The target is an ASCH domain-containing protein from the Parcubacteria group, and the sequence here may be a single domain of it. The binder is a nanobody, numbered sequentially along its chain rather than by an antibody scheme.

Target sequence: MPNKAYTLRFSKVNRDSWNAIRLGAKKIETRAATVRYREIRAGDTLAFVCGRTRFKKRARRVRIFPTVASLLRTYRVTDINPYLSSAKELRAKYDSFSKYREKIRRHGLIAIELKE

Starting nanobody: EVQLVESGGGLVQAGGSLRLSCAASGFTFSKWNMYWYRQAPGKEREWVAAIYTSGRTNYADSVKGRFTISRDNSKNTVYLQMNSLKPEDTAVYYCNVVVTESPRRSSSYWGQGTQVTVSS

Modelled complex:
Amino acid sequence: MPNKAYTLRFSKVNRDSWNAIRLGAKKIETRAATVRYREIRAGDTLAFVCGRTRFKKRARRVRIFPTVASLLRTYRVTDINPYLSSAKELRAKYDSFSKYREKIRRHGLIAIELKE
Amino acid sequence: EVQLVESGGGLVQAGGSLRLSCAASGFTFSKWNMYWYRQAPGKEREWVAAIYTSGRTNYADSVKGRFTISRDNSKNTVYLQMNSLKPEDTAVYYCNVVVTESPRRSSSYWGQGTQVTVSS
Repeated sequence: MPNKAYTLRFSKVNRDSWNAIRLGAKKIETRAATVRYREIRAGDTLAFVCGRTRFKKRARRVRIFPTVASLLRTYRVTDINPYLSSAKELRAKYDSFSKYREKIRRHGLIAIELKE
Repeated sequence: EVQLVESGGGLVQAGGSLRLSCAASGFTFSKWNMYWYRQAPGKEREWVAAIYTSGRTNYADSVKGRFTISRDNSKNTVYLQMNSLKPEDTAVYYCNVVVTESPRRSSSYWGQGTQVTVSS
């Protein structure tokens, strides 16, 4: 199967995270693991879009986690969001998005390790 | 107001060493992770190193084993020790902090940068 391409959009309030990926400080992207995101596989191309600006990275490894707790048994908070320092802060960040606690509970989390 | 002021750049021969400093003010220094970035002529700015509030560090692959980030909370200063310098390390080096006021509000601050030039 040929590698596929996926678009990951970032809202204005998440531009810092988008920039962290672009500039190399953030090596792992996480999302509530909805059906579209569950299709992502290692080797796939990811287009990261914020407003009119975009860049690409490739997925190195993809993992699914049922909970934030299980995610954090594998990755440090700073691997996921380099601007946060604690699990409490990461949960608060996720909770700040509309219905994201419920989305995570229903779908779990996908973690995508990135490479150039 | 948040201010970051880099210093310690200069001209050095390949294989040499430099130590950069970033003096920070206007925020609670020990509360926030700190970063070094660099920008070579004609290239996009790229992340170099991070030091987290836990003391843990992380580095770009291109500098691992050669560069060491450290911080001194009593002096509100972050450092970058650069050893075994190569011409490709030539860049303006920037100190960075992102201050998160709430889960939905953060502000990114940058210094003016310090030039590092590595001659062959």

The target's site combines helical residues, including Asp16, Arg22, Leu23, Thr78, Ala92, Lys93 and Ser96, with loop residues, including Gly24, Ala25, Lys27, Arg76 and the stretch from Pro82 to Ser85. Every structure and every effect on binding below is a computational prediction, not a measurement. All substitutions are in the nanobody, and each design is compared with the current lead, initially the starting sequence.

## Design 1

In CDR3, Val98 packs against the target's Tyr83, and Ser108 grazes its Asp16. Would you expect Val98→Ile + Ser108→Asp to loosen the nanobody's hold?

Yes, the predicted hold is far looser, and no reliable pose emerges. Isoleucine may crowd Tyr83, or the new aspartate may repel Asp16, but the two effects cannot be separated.

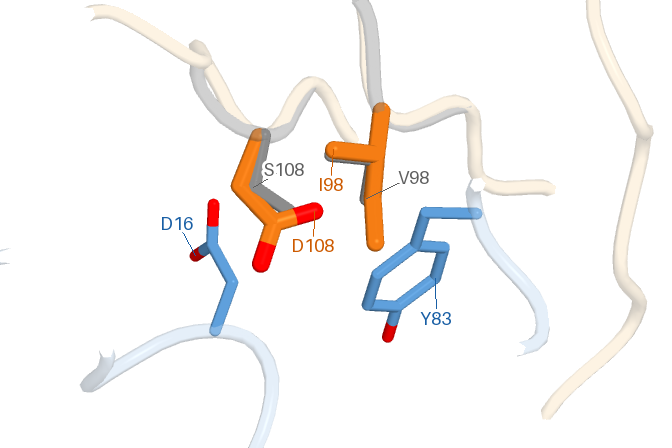
Val98→Ile + Ser108→Asp laid onto the lead's pose by Asp16 and Tyr83, with old side chains gray, new ones orange and target residues blue. Dashes in these pictures mark polar contacts in a single prediction; the description keeps to bonds found in a majority of the models.

## Design 2

Suppose someone claims that Val98→Tyr, at the same contact with the target's Tyr83, makes a better binder. Do you agree?

Disagree; predicted binding is far worse, with no dependable pose. Aromatic rings can stack, but a space that suits valine probably cannot take a tyrosine.

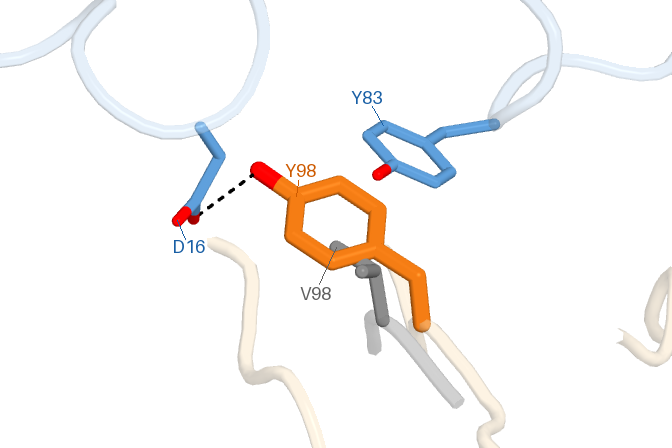
Val98→Tyr beside the target's Asp16 and Tyr83.

## Design 3

In CDR2, Arg56 lies against the target's Arg76 despite their like charges, and Tyr59 brushes its Lys27. Does Arg56→Leu + Tyr59→Trp bind more tightly or more loosely?

Far more loosely, by prediction, and the binder has no trustworthy placement. Removing a like charge sounds helpful, but arginines can stack face to face, so useful packing may be lost. The bulkier tryptophan could equally be responsible.

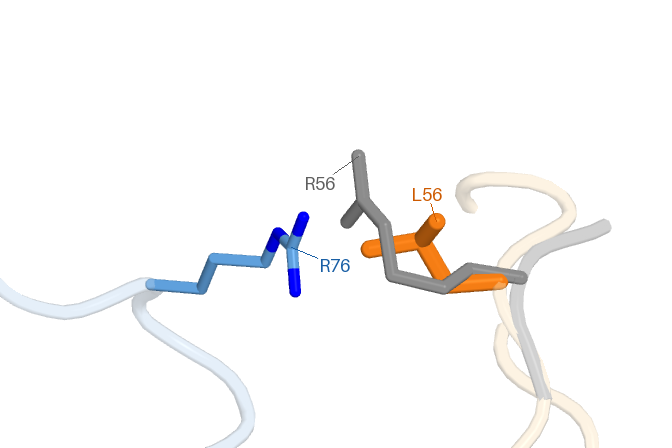
Arg56→Leu laid onto the lead's pose by the target's Arg76.

## Design 4

Would you expect Val98→Thr to weaken binding, given that valine rests on the target's Tyr83?

Yes, predicted binding weakens, although Thr98 still packs on Tyr83. Threonine has nearly the same shape as valine, so the likely cost is a polar hydroxyl where a methyl group suited the ring.

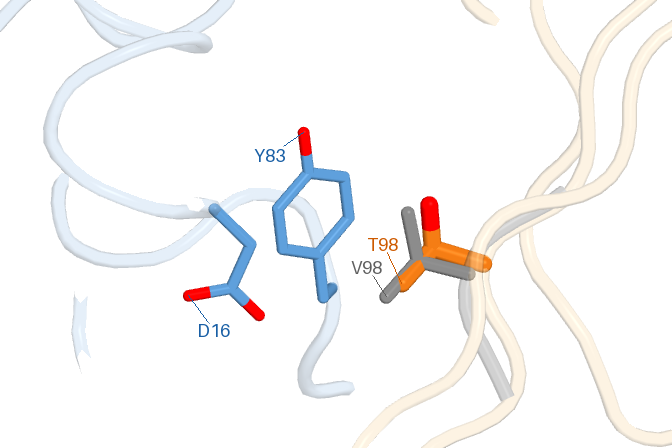
Val98→Thr beside the target's Asp16 and Tyr83.

## Design 5

Arg105 in CDR3 has no steady contact with the target. Would you agree that Arg105→Ser improves the binder?

No, it is computed to bind far worse. Ser105 makes no steady contact either, while the nanobody's Asn33 loses its hydrogen bond to the target's Ser85. The effect may pass through loop shape, but the contacts do not explain its size.

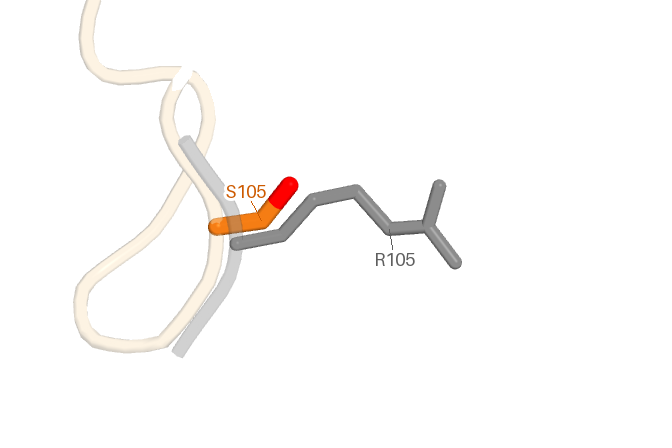
Arg105→Ser, with no target residue close enough to draw.

## Design 6

Tyr35 in CDR1 packs on the target's Pro82 and Tyr83 and hydrogen-bonds to the Pro82 backbone. Is binding tighter or looser with Tyr35→Thr?

Predicted binding is far looser, and no convincing pose is found. Threonine keeps a hydroxyl but is probably too short to replace the ring against this loop.

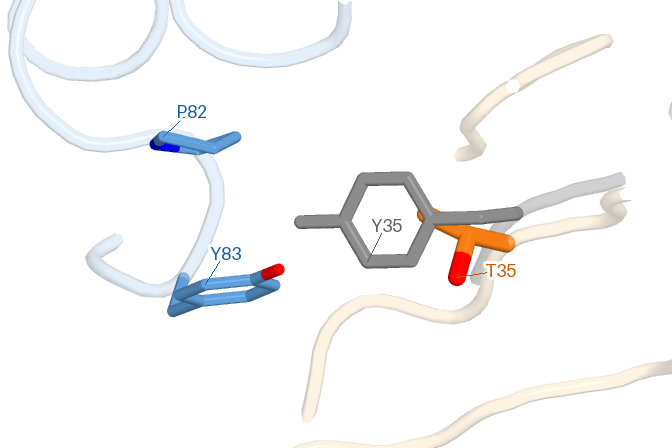
Tyr35→Thr beside the target's Pro82 and Tyr83.

## Design 7

Asn33 in CDR1 hydrogen-bonds to the target's Ser85 and the backbone of Pro82 and Leu84. Ser107 in CDR3 skims its Asp16. Should Asn33→Tyr + Ser107→His loosen the hold?

Yes, the modelled hold is far looser, with no reliable pose. A large ring probably cannot reproduce the small amide's hydrogen bonds, though the histidine may also contribute.

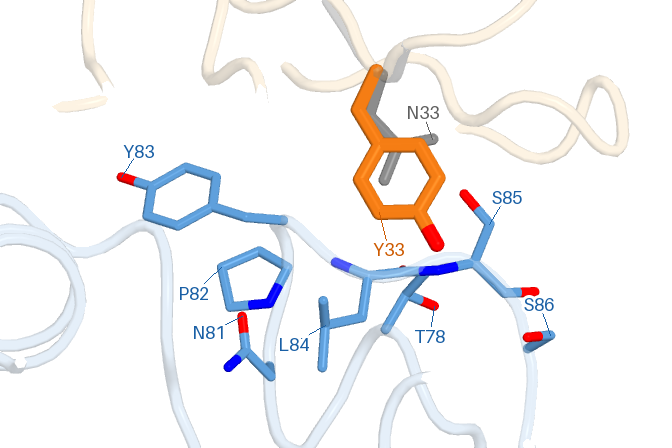
Asn33→Tyr laid onto the lead's pose by the target's Thr78 and Asn81 through Ser86.

## Design 8

Tyr35 meets the target's Pro82 and Tyr83 with its ring and the Pro82 backbone with its hydroxyl, while Ser102 in CDR3 has no steady contact. Is it fair to claim that Tyr35→Phe + Ser102→Gly binds better?

Yes, it is predicted to bind better and becomes the current lead. Phe35 gives up the hydrogen bond but keeps the packing, and Gly102 has no steady contact. The nanobody's Glu44 now packs on the target's Arg22, and its Pro103 on the target's Ser96.

The ring seems to matter more than the hydroxyl, and glycine may let CDR3 settle. Neither substitution can take the credit alone.

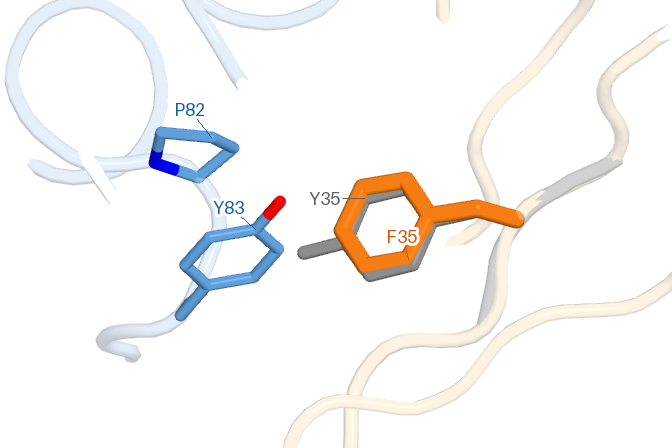
Tyr35→Phe beside the target's Pro82 and Tyr83.

## Design 9

Arg56 leans on the target's Arg76, and Ser106 in CDR3 hydrogen-bonds to its Asp16. Which way does Arg56→Leu + Ser106→Pro move binding?

Toward far looser binding, in the prediction. The pose shifts and both new residues only graze those partners. The nanobody's Asn33 and Arg104 lose their hydrogen bonds to the target backbone at Leu84 and Ser96, respectively. Proline lacks serine's hydroxyl and constrains the loop, so it may share the blame with the shorter leucine.

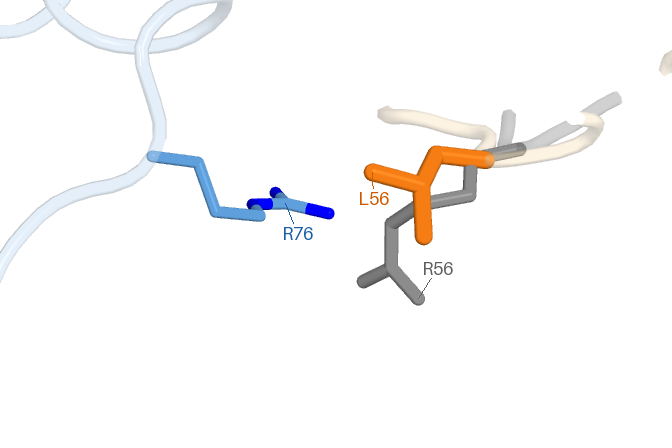
Arg56→Leu beside the target's Arg76.

## Design 10

With Arg56 against the target's Arg76 and Val98 against its Tyr83, would you expect Arg56→Gln + Val98→Phe to loosen the hold?

Yes, the predicted hold loosens. Locally things look attractive: Gln56 packs on and hydrogen-bonds to Arg76, Phe98 packs on Asp16 and Tyr83, and the nanobody's Tyr59 gains a backbone hydrogen bond to the target's Lys27. However, Pro103 loses its contacts with the target's Ala92, Lys93 and Ser96. The larger Phe98 may push CDR3 off that helix, though its effect is not isolated.

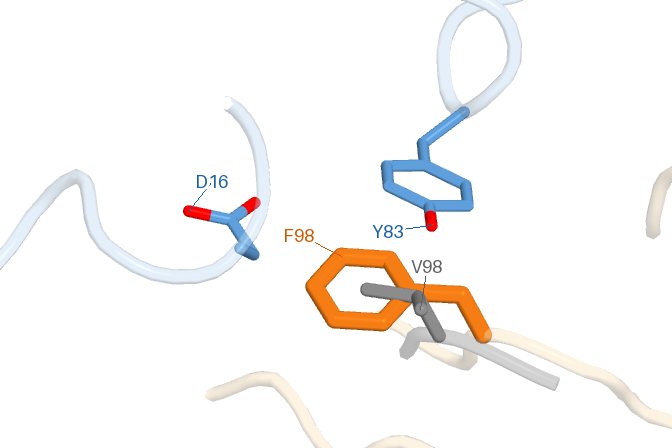
Val98→Phe beside the target's Asp16 and Tyr83.

## Design 11

Tyr52 in CDR2 packs on the target's Thr78, and Val98 on its Tyr83. Someone proposes that Tyr52→Arg + Val98→Leu is a better binder. Agree or disagree?

Disagree; computed binding is far worse, without a credible pose. Leucine is longer than valine and branches differently, so it may fit poorly, but this pair alone cannot establish the cause.

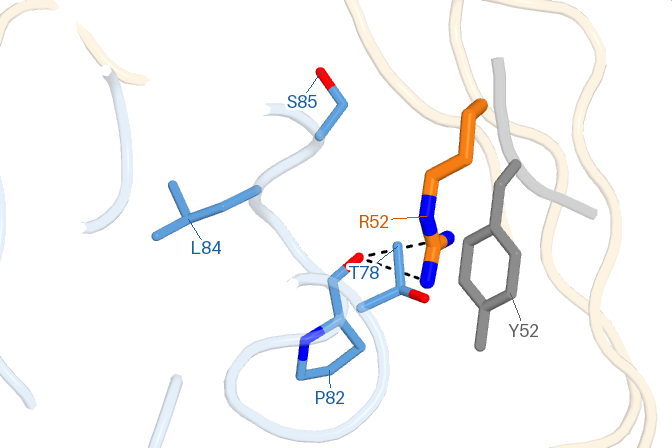
Tyr52→Arg near the target's Thr78, Pro82, Leu84 and Ser85.

## Design 12

Does Tyr52→Arg by itself, replacing the ring on the target's Thr78, bind more tightly or more loosely?

Neither; it is predicted to bind about as well, and the lead stays. Arg52 packs on Thr78 and hydrogen-bonds to it, while the nanobody's Asn33 loses its bond to the target's Leu84 backbone. Arginine's length apparently lets it stand in for tyrosine. This points to Leu98, alone or in combination, as the problem in Design 11.

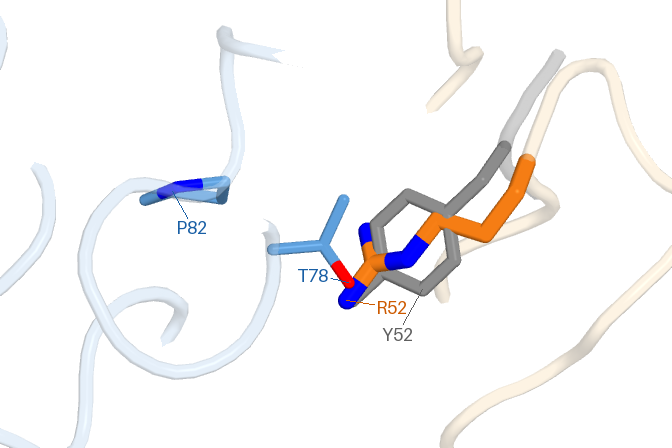
Tyr52→Arg beside the target's Thr78 and Pro82.

## Design 13

Arg105 still has no steady target contact in the current lead. Would you expect Arg105→Ser to loosen the hold here?

No, it tightens the predicted hold, and this design becomes the lead. Ser105 has no steady contact, so the interface offers no direct explanation. The same substitution fared far worse in Design 5, before Phe35 and Gly102 were present. Its effect may depend on how those residues shape the binder.

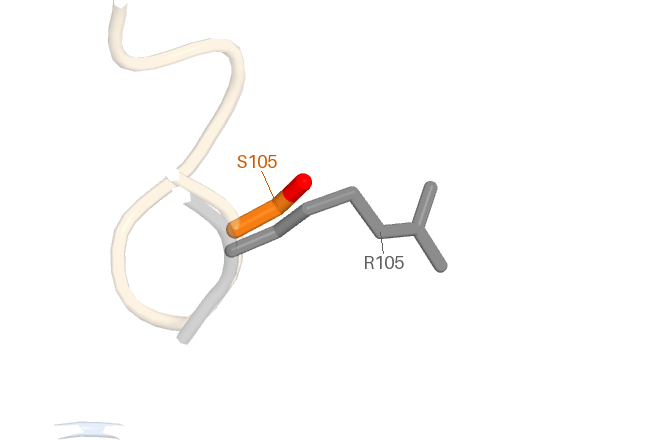
Arg105→Ser, with no target residue within drawing range.

## Design 14

Phe35 packs on the target's Pro82 and Tyr83, while Ser107 now has no steady contact. Would you accept the claim that Phe35→Asp + Ser107→Phe binds better?

No, predicted binding is far worse. Asp35 merely brushes the target's Ala25, and Phe107 its Asp16. As with Thr35, losing the ring is a likely cause, and a charge suits this nonpolar contact poorly. Phe107 may add to the loss.

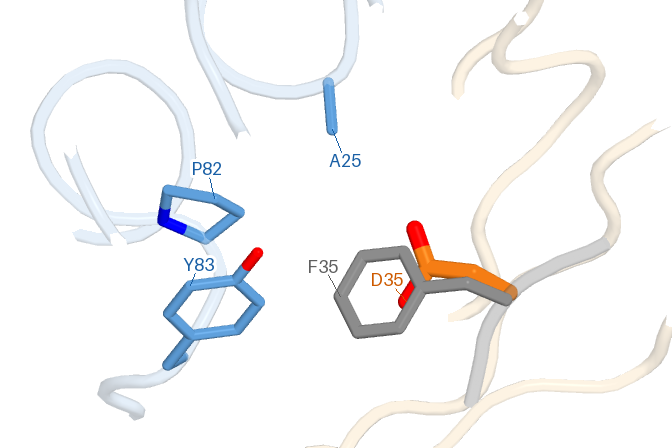
Phe35→Asp near the target's Ala25, Pro82 and Tyr83.

## Design 15

In CDR3, Thr100 lightly touches the target's Tyr83 and Leu84, and Glu101 has no steady contact. Is the Thr100→Ile + Glu101→Lys variant a tighter or a looser binder?

Tighter, according to the prediction, and it becomes the lead. Ile100 packs on Tyr83 and Leu84, while Lys101 has no steady contact. A larger nonpolar side chain plausibly fills the gap against these hydrophobic residues, though the charge reversal could also contribute.

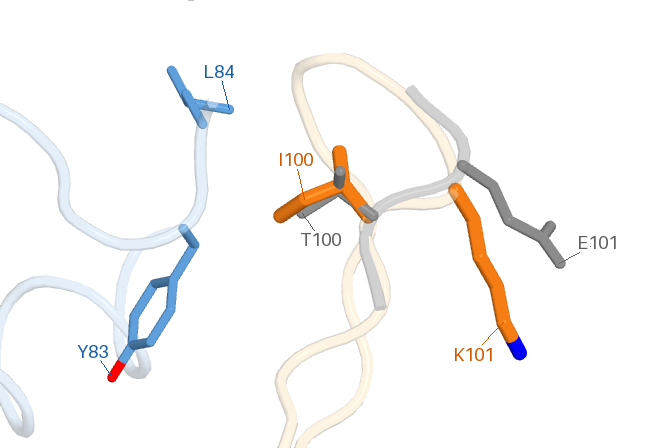
Thr100→Ile + Glu101→Lys near the target's Tyr83 and Leu84.

## Design 16

Tyr52 rests on the target's Thr78. Would you expect Tyr52→Asn to weaken the hold?

Yes, the modelled hold is far weaker. Asn52 hardly reaches Thr78, the pose shifts, and the neighboring Thr53 loses its hydrogen bond to the target's Ser85. Since arginine was tolerated in an earlier lead, reach seems more important here than an aromatic ring.

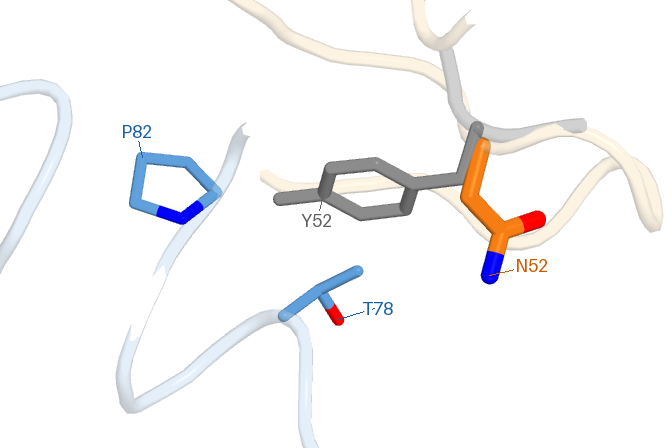
Tyr52→Asn beside the target's Thr78 and Pro82.

## Design 17

In this lead, Asn33 hydrogen-bonds to the target backbone at Pro82 and Leu84. Arg56 packs on the target's Arg76 and hydrogen-bonds to its Thr78. Do you agree that Asn33→Ser + Arg56→Leu makes a better binder?

Disagree; it is predicted to bind far worse and adopts a different pose. Ser33 grazes the target's Asp16, and Leu56 packs on its Val13. Losing hydrogen bonds at both positions probably frees the nanobody to reorient. Every design with Leu56 fares badly, but each also carries another substitution.

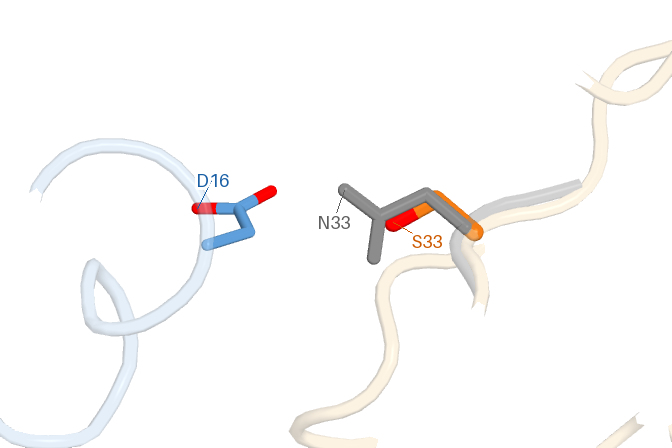
Asn33→Ser near the target's Asp16, with the old binder laid onto the new pose.

## What the predictions favor

The best binder is Design 15, carrying Tyr35→Phe + Thr100→Ile + Glu101→Lys + Ser102→Gly + Arg105→Ser. It is predicted to bind far better than the start, with a confidently modelled interface.

Final nanobody: EVQLVESGGGLVQAGGSLRLSCAASGFTFSKWNMFWYRQAPGKEREWVAAIYTSGRTNYADSVKGRFTISRDNSKNTVYLQMNSLKPEDTAVYYCNVVVIKGPRSSSSYWGQGTQVTVSS

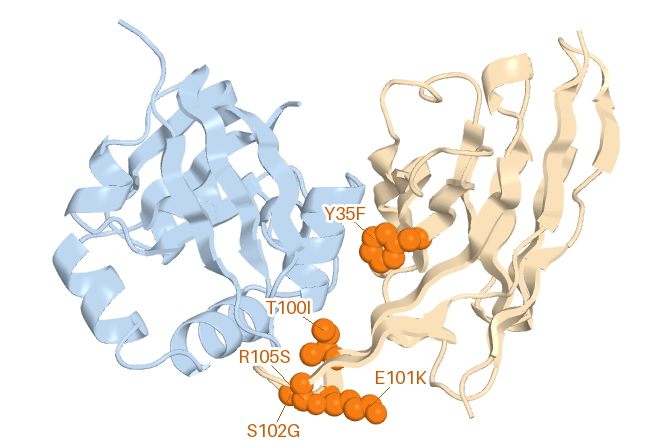
The final complex, with the target pale blue, the nanobody pale orange and side chains that differ from the start as orange spheres.

The predictions favor close coverage of the target's loop from Pro82 to Ser85. That means an aromatic ring at nanobody position 35, a small nonpolar valine at 98 and probably a hydrophobic side chain such as isoleucine at 100. Asn33 and Thr53 supply the hydrogen bonds to this loop. Beside it, position 52 needs a side chain long enough to reach the target's Thr78, and Arg56 appears worth keeping despite the like charge of the target's Arg76.

In CDR3, Pro103 and Arg104 hold the target's helix at Ala92, Lys93 and Ser96, and Ser106 hydrogen-bonds to its Asp16. In the framework, Glu44 forms a salt bridge with the target's Arg22, while Tyr37 and Trp47 cover its Leu23 to Ala25. Of these residues, only Ser106 is ever varied, and never alone.

The predictions argue against larger or polar residues at 98, short side chains at 35 and 52, and probably any replacement that gives up Asn33's hydrogen bonds. They also favor rechecking substitutions in each new lead, since serine at 105 helps only in the background with Phe35 and Gly102.